Client: My target is the Gnk2-homologous domain of Arabidopsis thaliana cysteine-rich receptor-like protein kinase 42: TVSGLFCGGRSKSSADPNYIPTFVEDMHSLSLKLTTRRFATESLNSTTSIYALIQCHDDLSPSDCQLCYAIARTRIPRCLPSSSARIFLDGCFLRYETYEF

The starting design is an 84-residue minibinder: NKKKLEKELKKKKDELILSLQTYLFAEGMAPIIGKKKAIKLASKIFGLSKKEAKILKKFLDNRQAFWKFILEMEIEINEIEKMI

Modelled complex:
């Protein structure tokens, strides 16, 4: 079940046209990394950087982790165009920021 | 007029979010349940027409096409915002 979705305050203008495509690229990259691990980060060096982190609970099978992440990244866009967001699910945690953390 | 532009802006923003959610769901599910089932499930959850499901398949087959589609939507939103 969804435990919480938290959107940060706005720190960037919605006029930054690379922001959301960069977010999509980060979400794709994290999905690839999760094929071999339960924790991954991504930080693309582009005009607009998105720093993202996914952490699955250690108890999850690989497929359950991938499922949890798929759900988390489906829900977190509700925070856009916020430059910061966190979503807590029972099995995983997904976070993005426009600064390194 | 201003009210019409604000309504169009909200519509475009809602479309962007829905497009992101639909694609991210299907792309995330495809490795788990297969592309055909992922598209079918996304279609049911997000209310896709046959035409929209075909477009989703194109985006799953070509990630760059989806990237470009999202960028174009974001540009449109910015243009409307400038008018307000």
């Amino acid at each position: 079940t969804v435990s919480g979705l938290f959107c940060g305050g706005r720190s960037k203008s919605s006029a930054d046209p690379n922001y959301i495509p960069t977010f999509v690229e980060d979400m794709h990259s994290l999905s690839l990394k999760l094929t071999t691990r339960r924790f991954a980060t991504e930080s693309l060096n582009s005009t607009t950087s998105i720093y993202a982190l996914i952490q699955c609970h250690d108890d999850l099978s690989p497929s359950d982790c991938q499922l949890c992440y798929a759900i988390a990244r489906t829900r977190i866009p509700r925070c856009l165009p916020s430059s910061s967001a966190r979503i807590f699910l029972d099995g995983c945690f997904l976070r993005y920021e426009t600064y390194e953390f | 007029n201003k009210k019409k532009l604000e309504k169009e802006l909200k519509k475009k923003k809602d479309e962007l979010i829905l497009s992101l959610q639909t694609y991210l769901f299907a792309e995330g599910m495809a490795p788990i349940i297969g592309k055909k089932k992922a598209i079918k499930l996304a279609s049911k959850i997000f209310g896709l027409s046959k035409k929209e499901a075909k477009i989703l398949k194109k985006f799953l087959d070509n990630r760059q096409a989806f990237w470009k589609f999202i960028l174009e939507m974001e540009i449109e939103i910015n243009e409307i915002e400038k008018m307000i």

How does it sit?

Consultant: Its first helix lies against target residues including Phe23, Met27, Arg73, Thr74 and Pro77, while its fourth follows the target from Ser14 to His28. All structures and binding outcomes here are computational predictions, not experimental measurements.

Client: The first trial changes binder leucine 20 to tyrosine, leucine 24 to tryptophan and isoleucine 32 to aspartate.

Consultant: On the target, Leu20 meets Ile20 and Pro77; Leu24 meets Phe23, Met27 and Arg73; and Ile32 meets Gln66 and Leu67. The variant ranks far worse, with no reliable placement. Crowding or the new charge could be responsible.

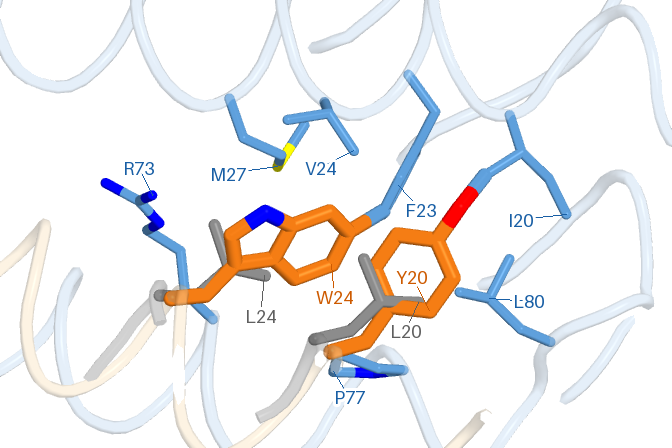
Leucine 20 to tyrosine and leucine 24 to tryptophan (old side chains gray, new orange) near target Phe23, Met27 and Pro77 (blue). Here and below, any dashes link polar atoms that lie close in one sampled model; only those that persist from model to model count as bonds in the text.

Client: What about glutamate 27 to aspartate, arginine 63 to lysine and glutamate 74 to glutamine?

Consultant: Glu27 and Arg63 form salt bridges with target Arg73 and Glu25 respectively, and both hydrogen-bond to target His28. Glu74 touches target Pro17 and Ile20. The set is expected to hurt badly. Asp27 and Gln74 keep their partners, but Lys63 only grazes His28, so its lost bonds may matter.

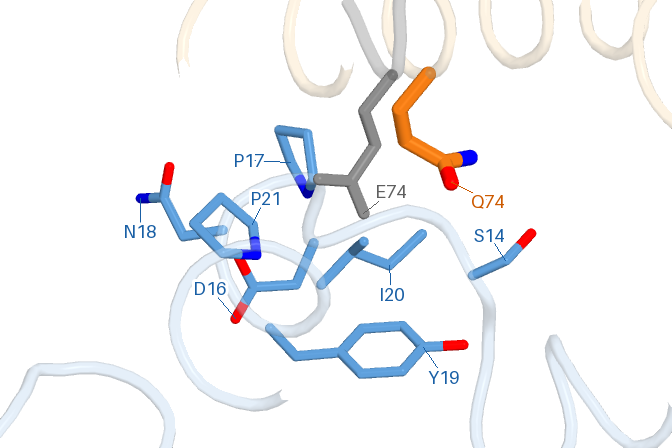
Glutamate 74 to glutamine near target Pro17 and Ile20.

Client: And isoleucine 32 to threonine, arginine 63 to threonine and glutamate 74 to isoleucine?

Consultant: The original residues contact target Leu67, Glu25 and Pro17 respectively, among others. This is predicted to be highly deleterious, leaving the binding mode uncertain. Threonine cannot replace arginine's salt bridge, though any of the changes may contribute.

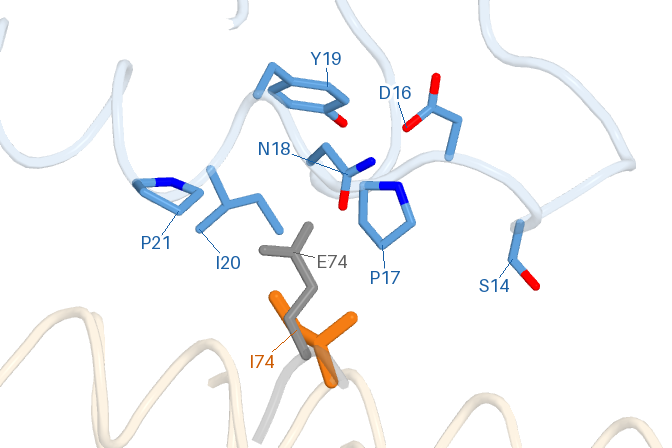
Glutamate 74 to isoleucine near target Pro17 and Ile20.

Client: Glutamate 27 to lysine, alone?

Consultant: Glu27 pairs with target Arg73 and His28. Reversing its charge is predicted to be very damaging. No dependable complex emerges, plausibly because lysine repels Arg73.

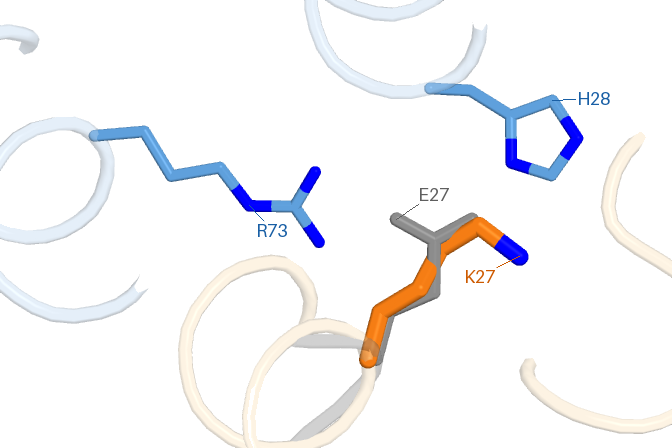
Glutamate 27 to lysine, overlaid on the earlier pose, with target His28 and Arg73.

Client: How about glutamate 81 to histidine?

Consultant: Glu81 only brushes target Ser14. The change is predicted to be neutral and is not kept. His81 makes no consistent contact, suggesting a peripheral position.

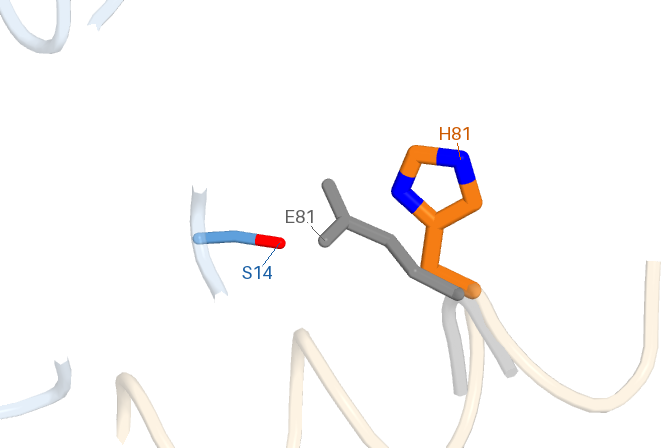
Glutamate 81 to histidine with target Ser14.

Client: Next come leucine 20 to phenylalanine, phenylalanine 46 to histidine and arginine 63 to histidine.

Consultant: Leu20 rests against target Ile20 and Pro77, Phe46 skims target Thr74, and Arg63 holds target Glu25 and His28. The combination ranks much worse. Without a trustworthy pose, the cause is unclear.

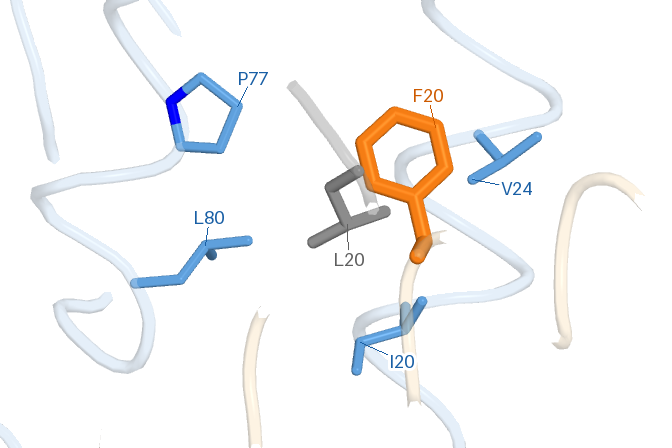
Leucine 20 to phenylalanine near target Ile20, Val24 and Pro77.

Client: What does leucine 24 to valine do?

Consultant: Leu24 nestles among target Phe23, Met27 and Arg73. Shortening it is expected to hurt greatly. The binder's placement becomes uncertain; valine may fall short of that patch, and it also suits helices less well.

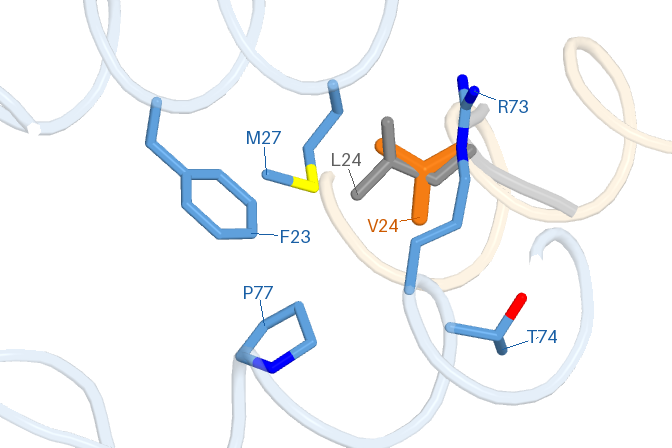
Leucine 24 to valine with target Phe23, Met27 and Arg73.

Client: Phenylalanine 46 to tyrosine?

Consultant: Phe46 has only glancing contact with target Thr74. Tyrosine ranks worse. Its own contact is just as light, so it explains little. Elsewhere, binder Arg63 gains packing against target Glu25, while Gln21 and Ile70 lose packing against target Thr74 and Pro21 respectively.

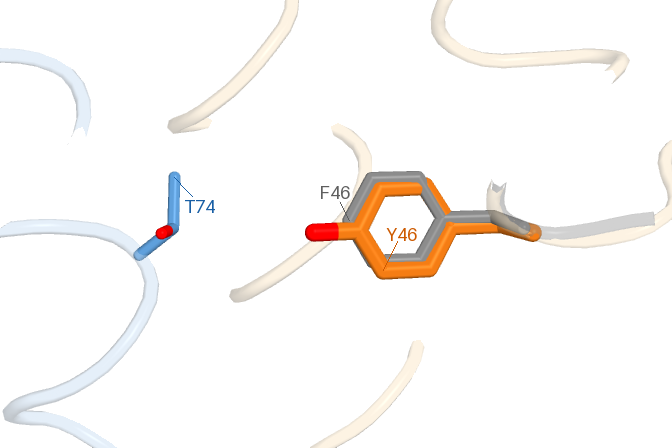
Phenylalanine 46 to tyrosine beside target Thr74.

Client: And arginine 63 to lysine by itself?

Consultant: Arg63 bonds to both target Glu25 and His28. Lysine is predicted to be strongly deleterious, with no convincing docked arrangement. Charge alone seems insufficient: arginine's reach and multiple hydrogen-bond donors probably count.

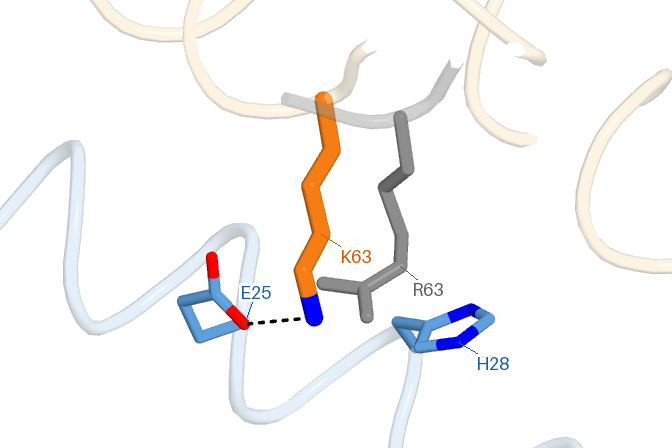
Arginine 63 to lysine with target Glu25 and His28.

Client: Glycine 28 to valine?

Consultant: Gly28 lies just within reach of target Ala70 and Arg73. The change is predicted to be severely damaging. The complex is poorly defined, perhaps because the helices approach too closely to admit valine.

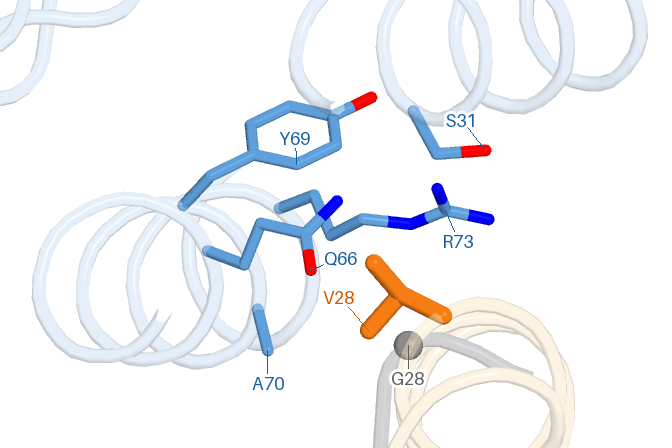
Glycine 28 to valine near target Tyr69, Ala70 and Arg73.

Client: What of glutamate 27 to tyrosine, isoleucine 32 to valine and asparagine 78 to methionine?

Consultant: Glu27 engages target His28 and Arg73, Ile32 touches target Gln66 and Leu67, and Asn78 hydrogen-bonds to the backbone of target Ser14. This variant ranks far worse and cannot be placed reliably. Lost polar bonds are one possible cause.

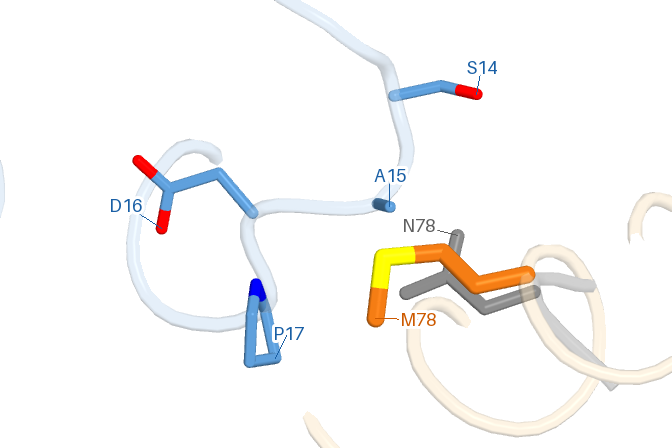
Asparagine 78 to methionine, overlaid on the earlier pose, near target Ser14 and Ala15.

Client: Glutamine 21 to histidine?

Consultant: Gln21 hydrogen-bonds to the target backbone at Thr74 and leans on Pro77. Histidine is expected to hurt considerably. No clear pose results; its ring may be unable to reproduce that bond's geometry.

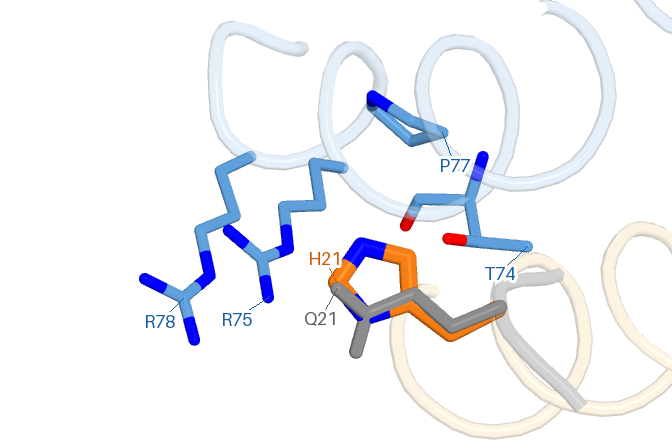
Glutamine 21 to histidine with target Thr74 and Pro77.

Client: Leucine 20 to valine?

Consultant: In the current lead, still the starting design, Leu20 contacts target Ile20 and Pro77. Valine is predicted to be beneficial and is carried forward. It meets target Pro77 and Leu80, while binder Leu16, Tyr23 and Leu71 gain contacts with target Ile20, Val24 and Asn18 respectively. Some packing at target Thr74 and Gln66 is lost, but the smaller side chain may let its neighbors settle closer.

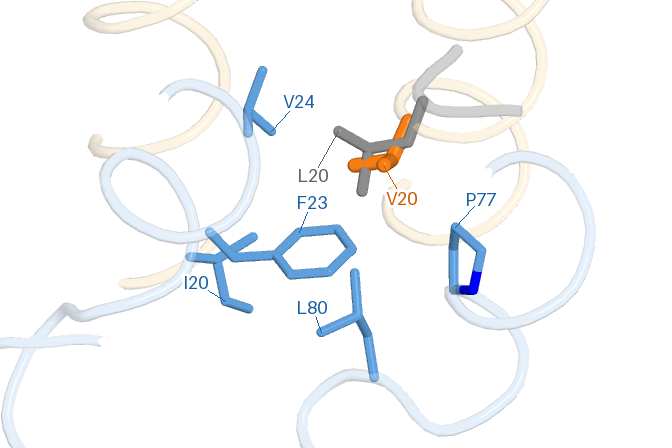
Leucine 20 to valine near target Ile20, Pro77 and Leu80.

Client: Glutamine 21 to asparagine?

Consultant: Gln21 still bonds to the backbone of target Thr74. Asparagine ranks far worse than the current lead, and its contacts are uncertain. Being one carbon shorter, it probably cannot deliver its amide to the same spot.

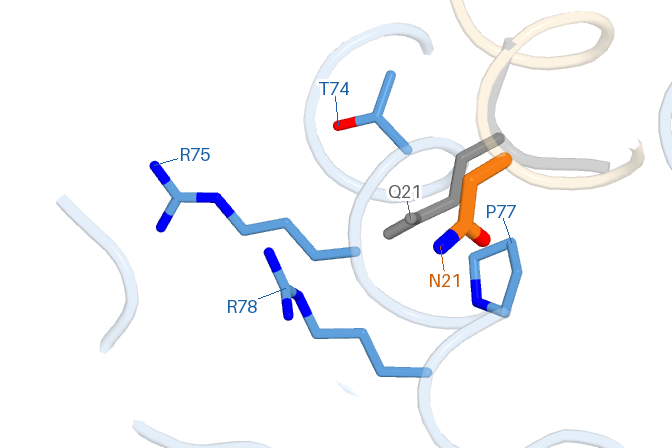
Glutamine 21 to asparagine with target Thr74 and Pro77.

Client: How about leucine 24 to histidine, arginine 63 to glutamine and glutamate 74 to threonine?

Consultant: Here Leu24 touches target Met27 and Arg73, Arg63 pairs with target Glu25, and Glu74 bonds to the target backbone at Tyr19 and Ile20. The set is predicted to be very damaging. His24 lies against target Phe23, Met27 and their neighbors, Gln63 against target His28, and binder Thr74 against target Asn18 and Pro21. However, the binder shifts, and losing both the salt bridge and Gln21's hydrogen bond probably outweighs this packing.

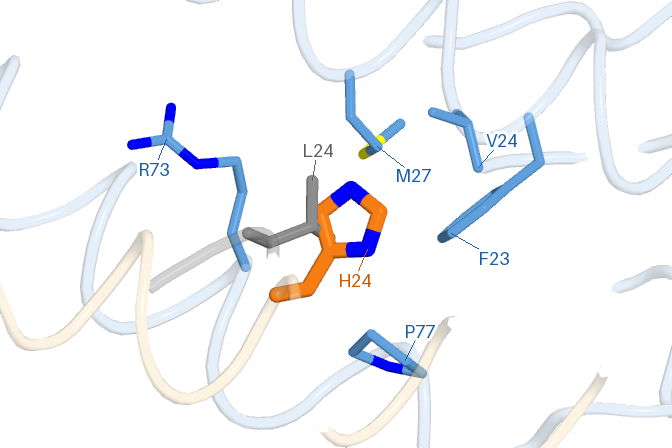
Leucine 24 to histidine near target Phe23, Met27 and Arg73.

Client: Isoleucine 70 to leucine?

Consultant: Ile70 covers target Ile20 and Pro21. Leucine is expected to help and joins the current lead. It keeps both contacts and adds target Val24, suggesting that its branching fits this nonpolar surface better.

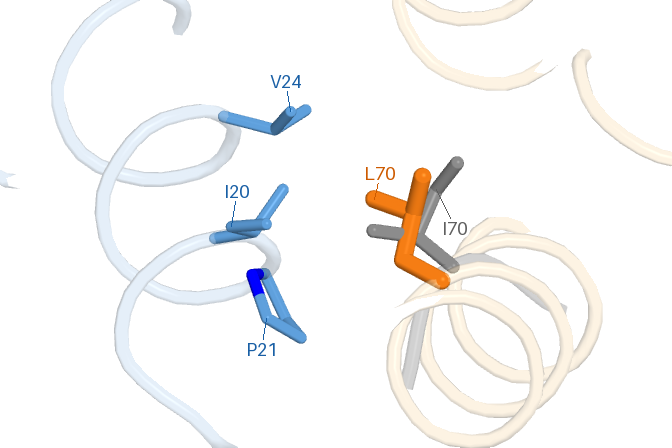
Isoleucine 70 to leucine with target Ile20, Pro21 and Val24.

Client: And tryptophan 67 to leucine, leucine 71 to lysine and glutamate 74 to glutamine?

Consultant: On the target, Trp67 now touches Pro21 and Glu25, Leu71 touches Asn18 and Pro21, and Glu74 touches Tyr19 and Ile20. Together the changes are predicted to be advantageous, and all are kept. Leu67 adds target Val24, Lys71 and Gln74 meet target Pro17, and Gln74 hydrogen-bonds to the backbone of target Ser14. The helix may fit that loop better, but no single change can take the credit.

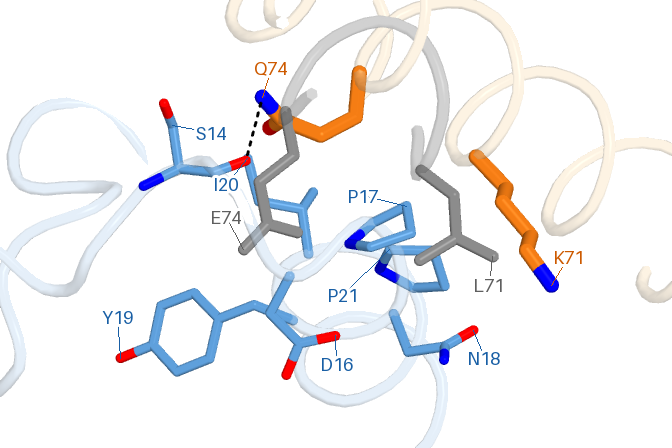
Leucine 71 to lysine and glutamate 74 to glutamine near target Ser14 and Pro17.

Client: Which design is best overall?

Consultant: The one carrying Val20, Leu67, Leu70, Lys71 and Gln74. It ranks far better than the start, with a confidently modeled interface: NKKKLEKELKKKKDELILSVQTYLFAEGMAPIIGKKKAIKLASKIFGLSKKEAKILKKFLDNRQAFLKFLKEMQIEINEIEKMI

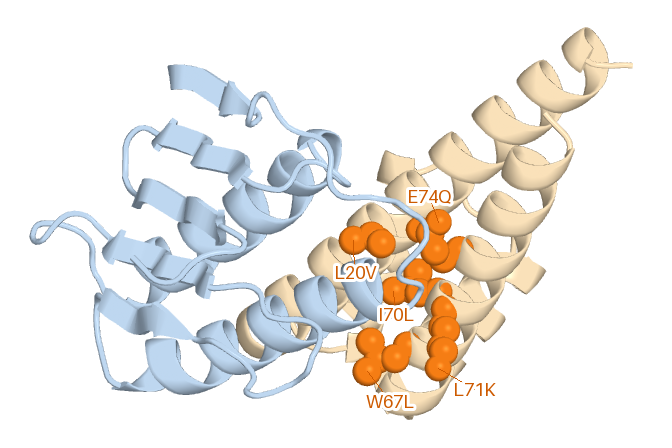
The whole final complex, with the target pale blue, the binder pale orange and side chains differing from the start as orange spheres.

Client: So what does this target want from a binder?

Consultant: The predictions favor precise polar anchors: Gln21 for the target's Thr74 backbone, Glu27 for its Arg73 and His28, and Arg63 for its Glu25 and His28. Alongside them, they favor well-sized aliphatic side chains: Val20 by target Pro77, Leu24 by target Phe23 and Met27, and Leu70 by target Pro21 and Val24. Binder Leu67, Lys71 and Gln74 are supported only as a group.

They argue against reversing the charge at binder position 27, shortening Leu24, putting valine in place of Gly28 or adding a hydroxyl to Phe46. Even conservative replacements of the anchors, such as asparagine at 21 or lysine at 63, are expected to hurt badly.